# A nanobody interface with an Arcobacter sigma factor domain

## The starting design

The starting design is a 123-residue nanobody: QVQLVETGGGLVQAGGSLRLSCAASGSTFDLLLTGWFRQAPGKEREFVATINFVKDTTYYADSVKGRFTISRDNGKNMVYLQMHSLKPEDTAIYYCAANDWSLRFGPESIDYWGQGTQVTVSS

Its target is an RNA polymerase sigma factor 70 region 4 type 2 domain-containing protein from Arcobacter sp. FWKO B: MAVLDITGAVASNIKILQGELKNEKELIEVLKKRLTKKEFKVFVAMEEGIDESKIADMVKMDEDGVAETYQTVIKKLNQEKLKQELTL

Co-folded model of the target and the binder:
């Protein structure tokens, strides 16, 4: 049982993806190295469609902080170095 | 790091009720999934129930549906397992479990385990 299709969520947020993403387990290991726990939780919750106000309460930050955190994750996912680490 | 401590286990007669509690400490606002497993003597650890903090959804093993209820109190970092209509086959060590990175809730995918609390259901 899984919270989110993390592979699909990552793929849908990369503008230009060349190659296949690593499997879920290996993909999460890369994300651990490049994201903070807070960044990861914000990304998961946003991709599950949870309202920013509820996410803010969950992670103990204001809504602007949640939005900025999410944008930081999207920027990181689109860096060439991280894309190379995420793919086979 | 997250630490999990179970309480509320004990001896109860068949048909009785127990409420297990799991106190979480450390970076608990980071948790995505929490729940319960159990292990009877000579058997593999098996899934009992989980609650998804992101969506507030719950899932139960078929063997406990309708008898067990998982709930949480985020303000106190507590997860509960309310058990009703207990049977001798519910006898096991019950483990609290939690994930901060893993998005799956199988025994091989658990980030943190508690020490366990014994539940014994007599005939």
């Amino acid at each position: 049982m899984a919270v989110l299709d993390i592979t699909g969520a990552v793929a849908s947020n990369i503008k230009i993806l060349q190659g296949e993403l690593k499997n879920e387990k290996e993909l999460i290991e890369v994300l651990k190295k490049r994201l903070t726990k807070k960044e990861f939780k914000v990304f998961v919750a946003m991709e599950e469609g949870i309202d920013e106000s509820k996410i803010a309460d969950m992670v103990k930050m204001d809504e602007d902080g949640v939005a900025e955190t999410y944008q930081t994750v999207i920027k990181k996912l689109n860096q060439e170095k991280l894309k190379q680490e995420l793919t086979l | 790091q997250v630490q999990l401590v179970e309480t509320g286990g004990g001896l109860v007669q068949a048909g009785g009720s127990l409420r297990l509690s799991c106190a979480a400490s450390g970076s608990t606002f980071d948790l995505l999934l929490t729940g319960w497993f159990r292990q009877a003597p000579g058997k593999e650890r098996e899934f009992v129930a989980t609650i998804n903090f992101v969506k507030d959804t719950t899932y139960y093993a078929d063997s406990v549906k309708g008898r067990f209820t998982i709930s949480r109190d985020n303000g106190k970092n507590m997860v509960y397992l309310q058990m009703h209509s207990l049977k001798p086959e519910d006898t096991a060590i019950y483990y609290c479990a939690a994930n901060d990175w893993s998005l799956r809730f199988g025994p091989e995918s658990i980030d943190y385990w508690g020490q366990g609390t014994q539940v014994t259901v007599s005939s």

All structures and binding effects here are computed predictions, not experimental findings. Numbering runs sequentially along each chain rather than following an antibody scheme.

The binder's CDR3 loop rests Trp101 and Leu103 against target Phe40 and nearby residues, while its backbone hydrogen-bonds to target Met1 and Val3. CDR1 lies against target Lys37, Phe40 and Lys41, and CDR2 reaches target Ala45, Glu48 and Ile50. Each mutant is made from, and compared with, the parent sequence, meaning the best design so far.

## Around the target's N-terminus and CDR2

Binder Tyr59, in CDR2, rests against target Met1. Does Y59H make the binder stickier?

Result: Yes, it is predicted to be much stickier, and Y59H enters the parent sequence. His59 still lies against target Met1. A smaller polar ring may suit the chain end, but the contacts do not explain so large a gain.

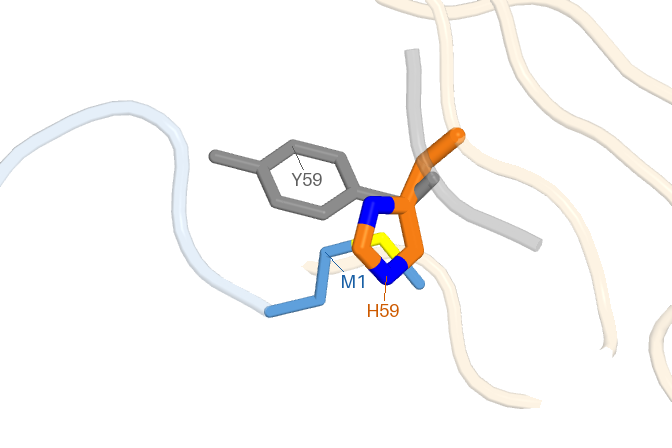
Y59H beside target Met1, with the old side chain gray, the new one orange and the target blue. The close-ups each come from a single predicted structure, whose polar contacts are dashed; the text goes by what most predictions agree on, which may be fewer bonds.

Binder Leu103 nestles among target Val3, Ile6, Ile28, Phe40 and Val44, and pairs its backbone with that of Val3. Is L103Y enhancing, neutral or detrimental for affinity?

Result: Strongly detrimental in the prediction, so it is discarded. No reliable binding pose emerges. Tyrosine's bulk and hydroxyl may fit this hydrophobic pocket poorly.

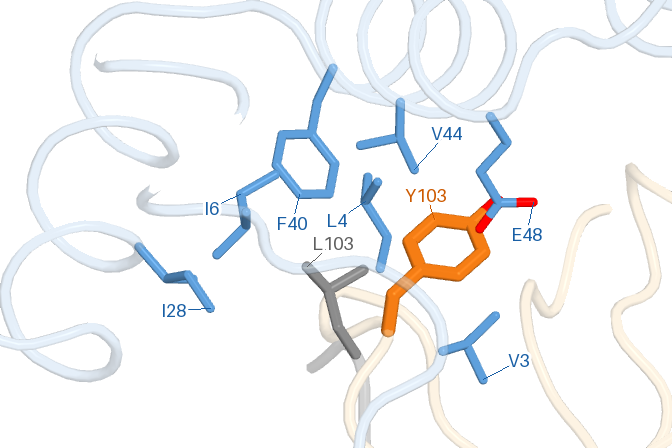
L103Y among target Val3, Ile6, Ile28, Phe40 and Val44.

Binder Asn52 in CDR2 grazes target Val3, and Tyr112 in CDR3 grazes target Lys37. Does N52L/Y112F improve, impair or maintain binding?

Result: It is expected to impair binding, and the parent stays. Leu52 only brushes target Val44, Glu48 and Ile50, while Phe112 has no lasting contact. Binder Asp30 and Phe53 gain contacts, but Val54 loses packing and Lys55 loses its salt bridge to target Glu48. Neither substitution can be blamed alone.

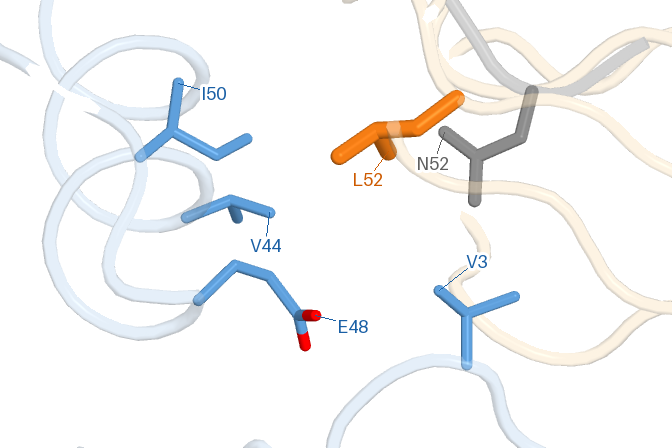
N52L near target Val3, Val44, Glu48 and Ile50.

Binder Thr57, in CDR2, has no consistent target contact. Would T57Y make the binder better?

Result: Probably not; predicted binding is far worse, and the mutant is dropped. Its placement is uncertain, and the contacts offer no explanation.

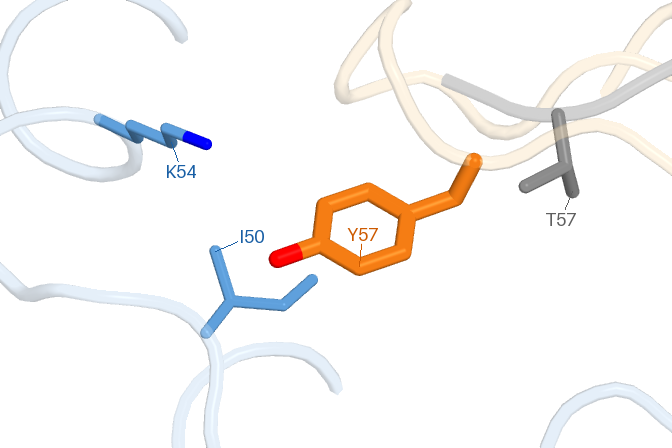
T57Y near target Ile50 and Lys54.

## The hydrophobic patch and its borders

Binder Phe53, in CDR2, has no steady partner, Trp101 lies against target Lys32, Thr36, Lys37 and Phe40, and Leu103 occupies the hydrophobic pocket. Would F53I/W101Y/L103V be expected to raise or lower binding?

Result: Lower it sharply, by prediction, so the parent stands. The mutant has no dependable pose. Shrinking these side chains together may leave gaps, though their separate effects are unknown.

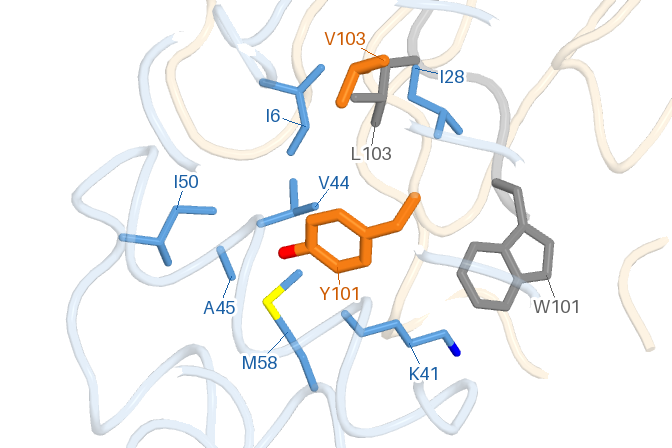
W101Y/L103V with target Ile6, Ile28, Lys41 and Val44.

Binder Leu32, in CDR1, leans on target Phe40 and Lys41. Does L32Q make the binder stickier?

Result: No, it is modelled as far less sticky and is not kept. The complex cannot be placed with confidence. A polar amide is probably a poor replacement for leucine beside an aromatic ring and lysine's hydrocarbon stem.

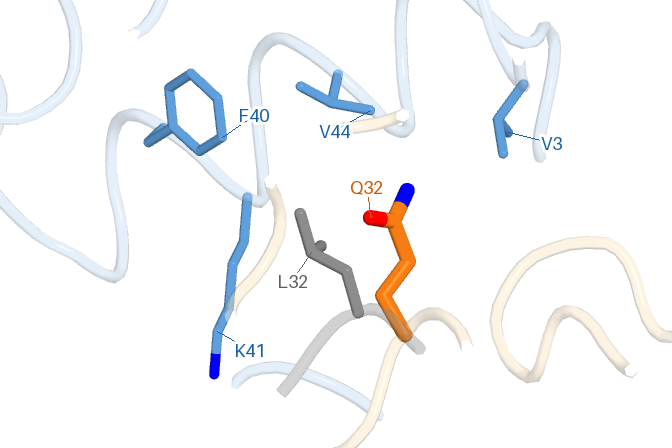
L32Q beside target Val3, Phe40, Lys41 and Val44.

Binder Thr50 brushes target Met1, and His59 rests on it. In CDR3, Arg104 touches target Ala2 and forms a salt bridge with target Glu24. Is T50Y/H59Y/R104Y enhancing, neutral or detrimental?

Result: Severely detrimental to computed affinity, so the parent is retained. No trustworthy pose appears. The mutant reverses the favorable Y59H, removes a charge partner and may crowd the target's N-terminus, any of which could contribute.

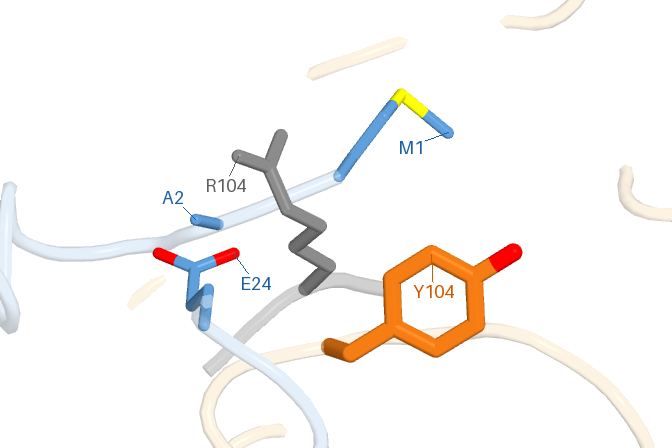
R104Y beside target Met1, Ala2 and Glu24.

Binder Leu103 sits in the pocket lined by target Ile6, Ile28, Phe40 and Val44. Does L103F improve, impair or maintain binding?

Result: It is predicted to impair binding greatly and is set aside. The pose is again uncertain. Phenylalanine has no hydroxyl, so its shared outcome with tyrosine suggests that a ring fits poorly while the surrounding loops stay as they are.

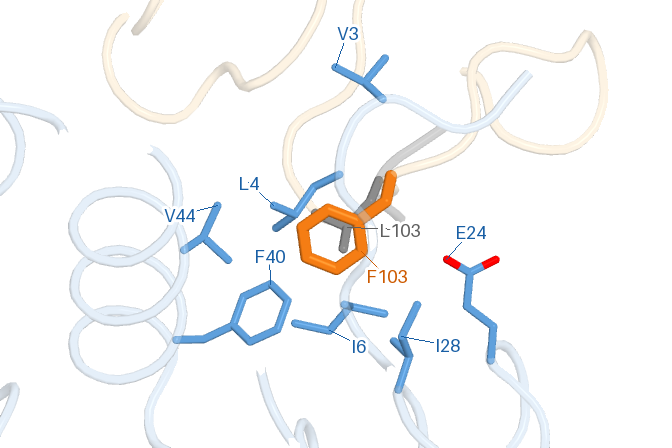
L103F among target Leu4, Ile6, Ile28, Phe40 and Val44.

Binder Asp56, in CDR2, makes only light contact with target Lys54 in the parent sequence. Would D56W make the binder better?

Result: Probably not; it looks far worse in the model and is discarded. No convincing pose forms. Trading a negative charge near lysine for a bulky indole may be unfavorable, though so light a contact explains little.

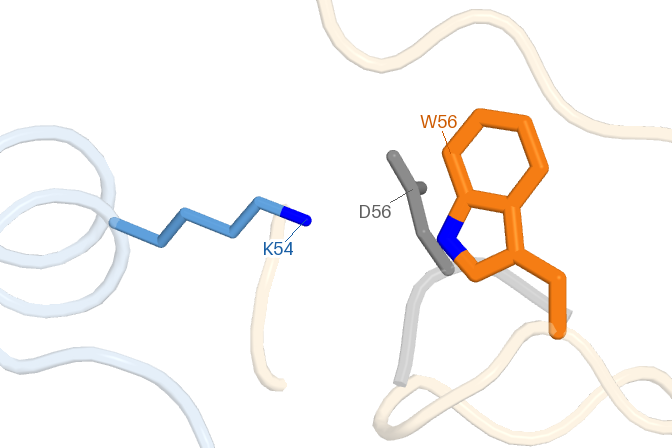
D56W near target Lys54.

Binder Trp101 spans target Lys32, Thr36, Lys37 and Phe40. Would W101F be expected to raise or lower binding?

Result: The prediction is a steep drop, leaving the parent in place. The mutant's position is unresolved. Phenylalanine may cover too little surface to support the parent's particular pose.

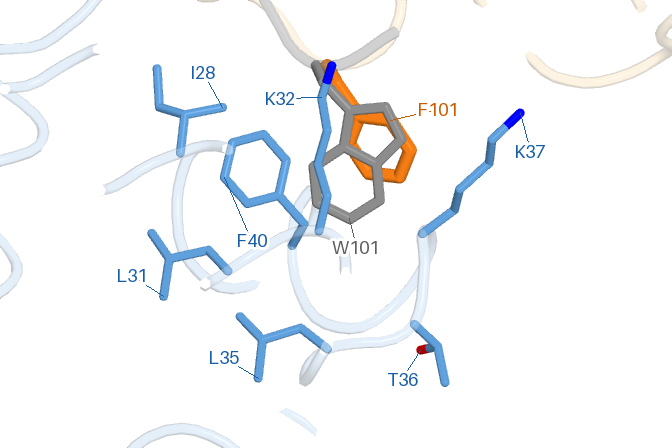
W101F with target Lys32, Thr36, Lys37 and Phe40.

## The charged rim

Binder Asp100, in CDR3, lies against target Lys37 and forms a salt bridge with it. Does D100E make the binder stickier?

Result: No, it is predicted to be about equally sticky and is not adopted. Glu100 keeps both interactions, presumably because the charge is conserved. Binder Phe29 leaves target Val59 without evident net cost.

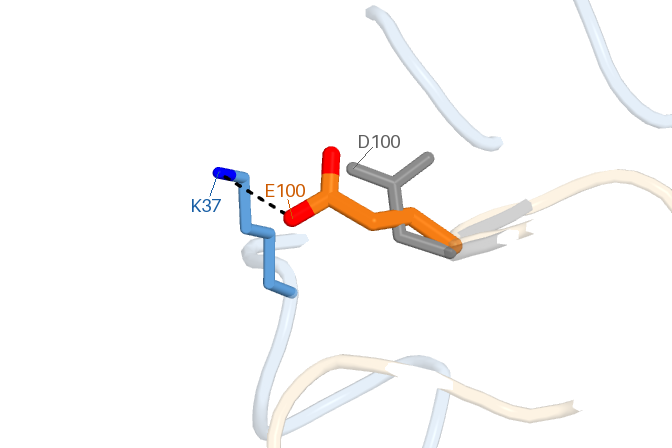
D100E beside target Lys37.

Binder Asp30 in CDR1 grazes target Lys41, while Val54 in CDR2 meets target Ala45, Glu48 and Ile50. Is D30E/V54Y enhancing, neutral or detrimental?

Result: Strongly detrimental to predicted affinity, so neither substitution is kept. Glu30 packs against target Lys41 and makes a backbone hydrogen bond to it. Tyr54 meets target Ala45, Ile50 and Met58, with a backbone hydrogen bond to target Lys54. These added contacts do not explain the decline.

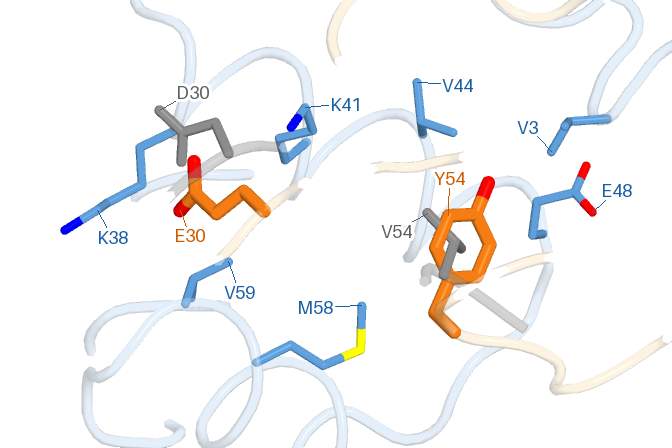
D30E/V54Y with target Lys41, Val44, Glu48 and Met58.

Binder Asn52 skims target Val3, and Arg104 touches target Ala2 while pairing with target Glu24. Does N52F/R104L improve, impair or maintain binding?

Result: It is expected to impair binding, and the parent holds. Phe52 settles against target Val3, Val44 and Glu48, and Leu104 against target Ala2 and Glu24. Salt bridges disappear from binder positions 55, 100 and 104, which may outweigh the added packing.

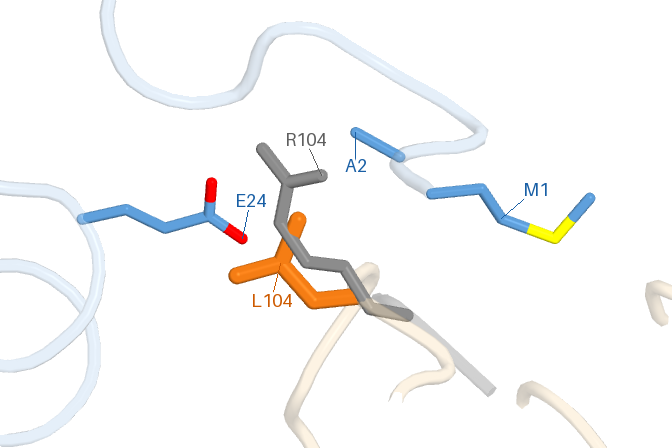
R104L beside target Met1, Ala2 and Glu24.

## The loops across the target's helices

Binder Lys55, in CDR2, forms a salt bridge with target Glu48. Trp101 covers target Lys32, Thr36, Lys37 and Phe40, and Leu103 fills the pocket. Would K55I/W101G/L103F make the binder better?

Result: Probably, yes; predicted binding improves, and this mutant becomes the parent sequence. The pose shifts. Ile55 lies along target Lys41, Val44, Ala45 and Glu48, while Gly101 only skims target Glu24, Lys25 and Ile28. Phe103 sits among target Leu4, Ile6, Ile28, Phe40 and Val44, and its backbone hydrogen-bonds to target Glu24 and the backbones of target Val3 and Leu4. Binder Asn52 now hydrogen-bonds to target Glu48.

L103F alone is strongly unfavorable, so context matters. Glycine may free CDR3 to seat the ring while isoleucine supports the shifted pose, but no single substitution can take the credit.

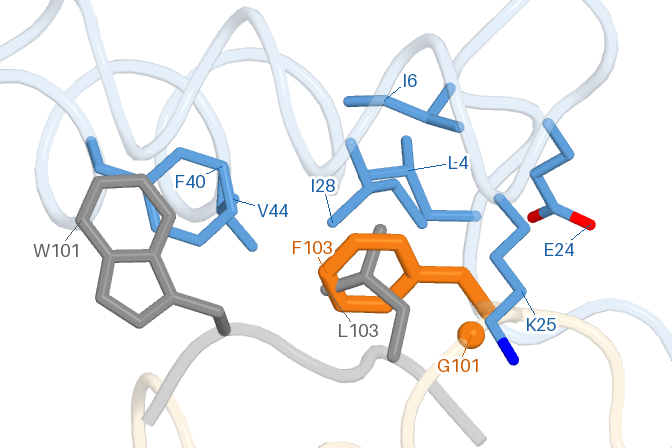
W101G/L103F among target Leu4, Ile6, Glu24, Ile28, Phe40 and Val44.

Binder Thr58, in CDR2, has no regular target partner. Would T58A be expected to raise or lower binding?

Result: Neither; computed binding is about unchanged, and Thr58 stays. Ala58 also lacks a partner, which probably explains the tolerance. Binder His59 gains a hydrogen bond to target Glu48 without clear benefit.

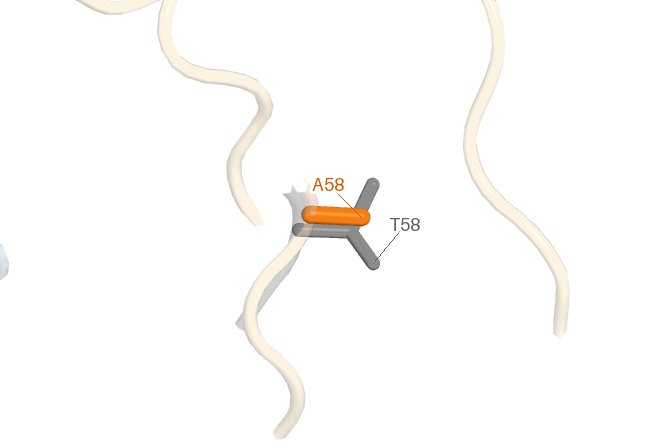
T58A, with no target residue close enough to draw.

Binder Asp30 now forms a salt bridge with target Lys32. Ile55 lies along the helix bearing target Val44 and Ala45, and Gly101 skims target Glu24, Lys25 and Ile28. Does D30Q/I55Y/G101Y make the binder stickier?

Result: No, it is predicted to be far less sticky and is dropped. Gln30 exchanges the salt bridge for a backbone hydrogen bond. Tyr55 reaches target Ala45, Ile50 and Met58 and bonds to the backbone of target Lys41, while Tyr101 meets target Lys25, Ile28 and Glu29. However, binder Val54 leaves target Phe40, and binder Thr57 and Phe103 lose hydrogen bonds to target Glu48 and Leu4, respectively. The larger rings may displace their neighbors, though the lost charge could also matter.

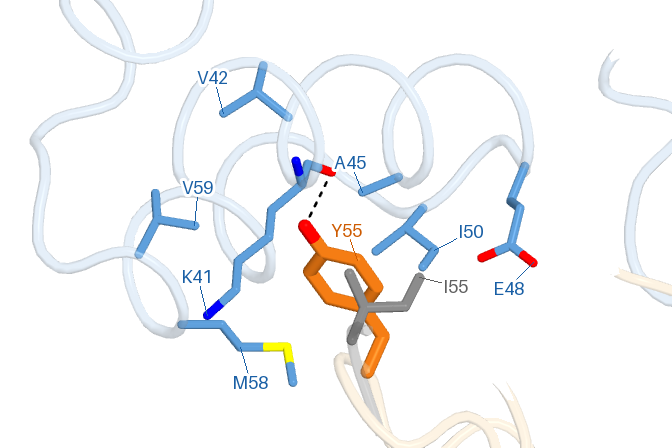
I55Y near target Lys41, Ala45, Glu48, Ile50 and Met58.

Binder Asp100 now only grazes target Lys25, while Arg104 touches target Ala2 and keeps its salt bridge with target Glu24. Is D100T/R104T enhancing, neutral or detrimental?

Result: Enhancing, by prediction, and both substitutions are carried forward. Thr100 has no persistent contact, and Thr104 lightly touches target Met1, Ala2 and Glu24. Binder Leu32 and Ile55 lose packing against target Ile28 and Glu48, respectively. The contacts do not explain the gain, although compact threonines may favor the shifted loop's shape.

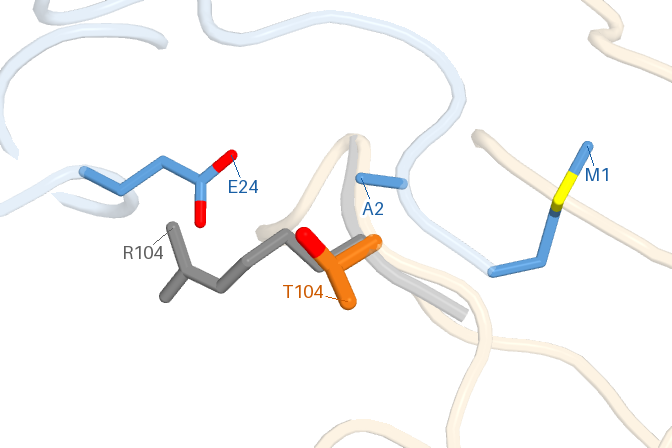
R104T beside target Met1, Ala2 and Glu24.

## The interface as a whole

The best design overall carries K55I/Y59H/D100T/W101G/L103F/R104T. Its interface is modelled with confidence, and it is predicted to bind far better than the start.

Its sequence is: QVQLVETGGGLVQAGGSLRLSCAASGSTFDLLLTGWFRQAPGKEREFVATINFVIDTTHYADSVKGRFTISRDNGKNMVYLQMHSLKPEDTAIYYCAANTGSFTFGPESIDYWGQGTQVTVSS

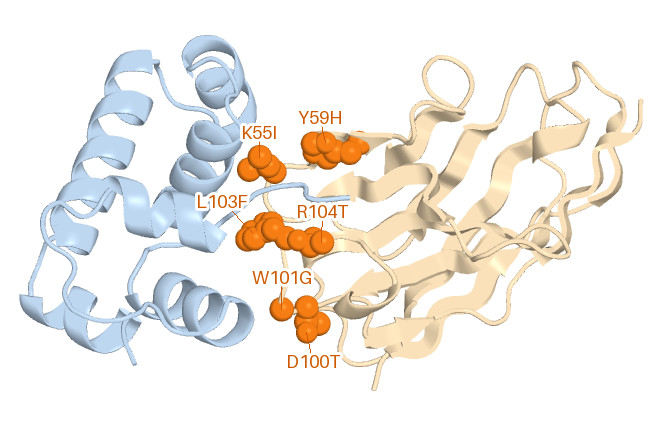
The final complex, with the target pale blue, the binder pale orange and side chains that differ from the start as orange spheres.

The predictions favor a hydrophobic anchor at binder position 103, seated among target Ile6, Ile28, Phe40 and Val44. Leucine suits the original pose, whereas phenylalanine is favored in the company of Ile55 and Gly101. The backbones of binder Phe103 and Phe105 pair with the target's N-terminal segment, which binder Leu33, Phe47 and His59 also cover. Histidine is strongly preferred to tyrosine at position 59.

Along the helix from target Phe40 to Glu48, the favored design offers compact aliphatic side chains at binder positions 54 and 55, with polar Asn52 and Thr57 hydrogen-bonding to the glutamate. Binder Ser102 does the same for target Glu24, and in this pose threonines at binder positions 100 and 104 are jointly preferred to the charged originals.

The predictions argue against glutamine at binder position 32 or an isolated ring swap at 101 or 103 in the original pose. They also disfavor large aromatics across binder positions 50 to 57: every mutant that adds one fares worse, though often alongside other substitutions. Overall, they favor loops that fit the hydrophobic patch together over loops that simply gather more contacts.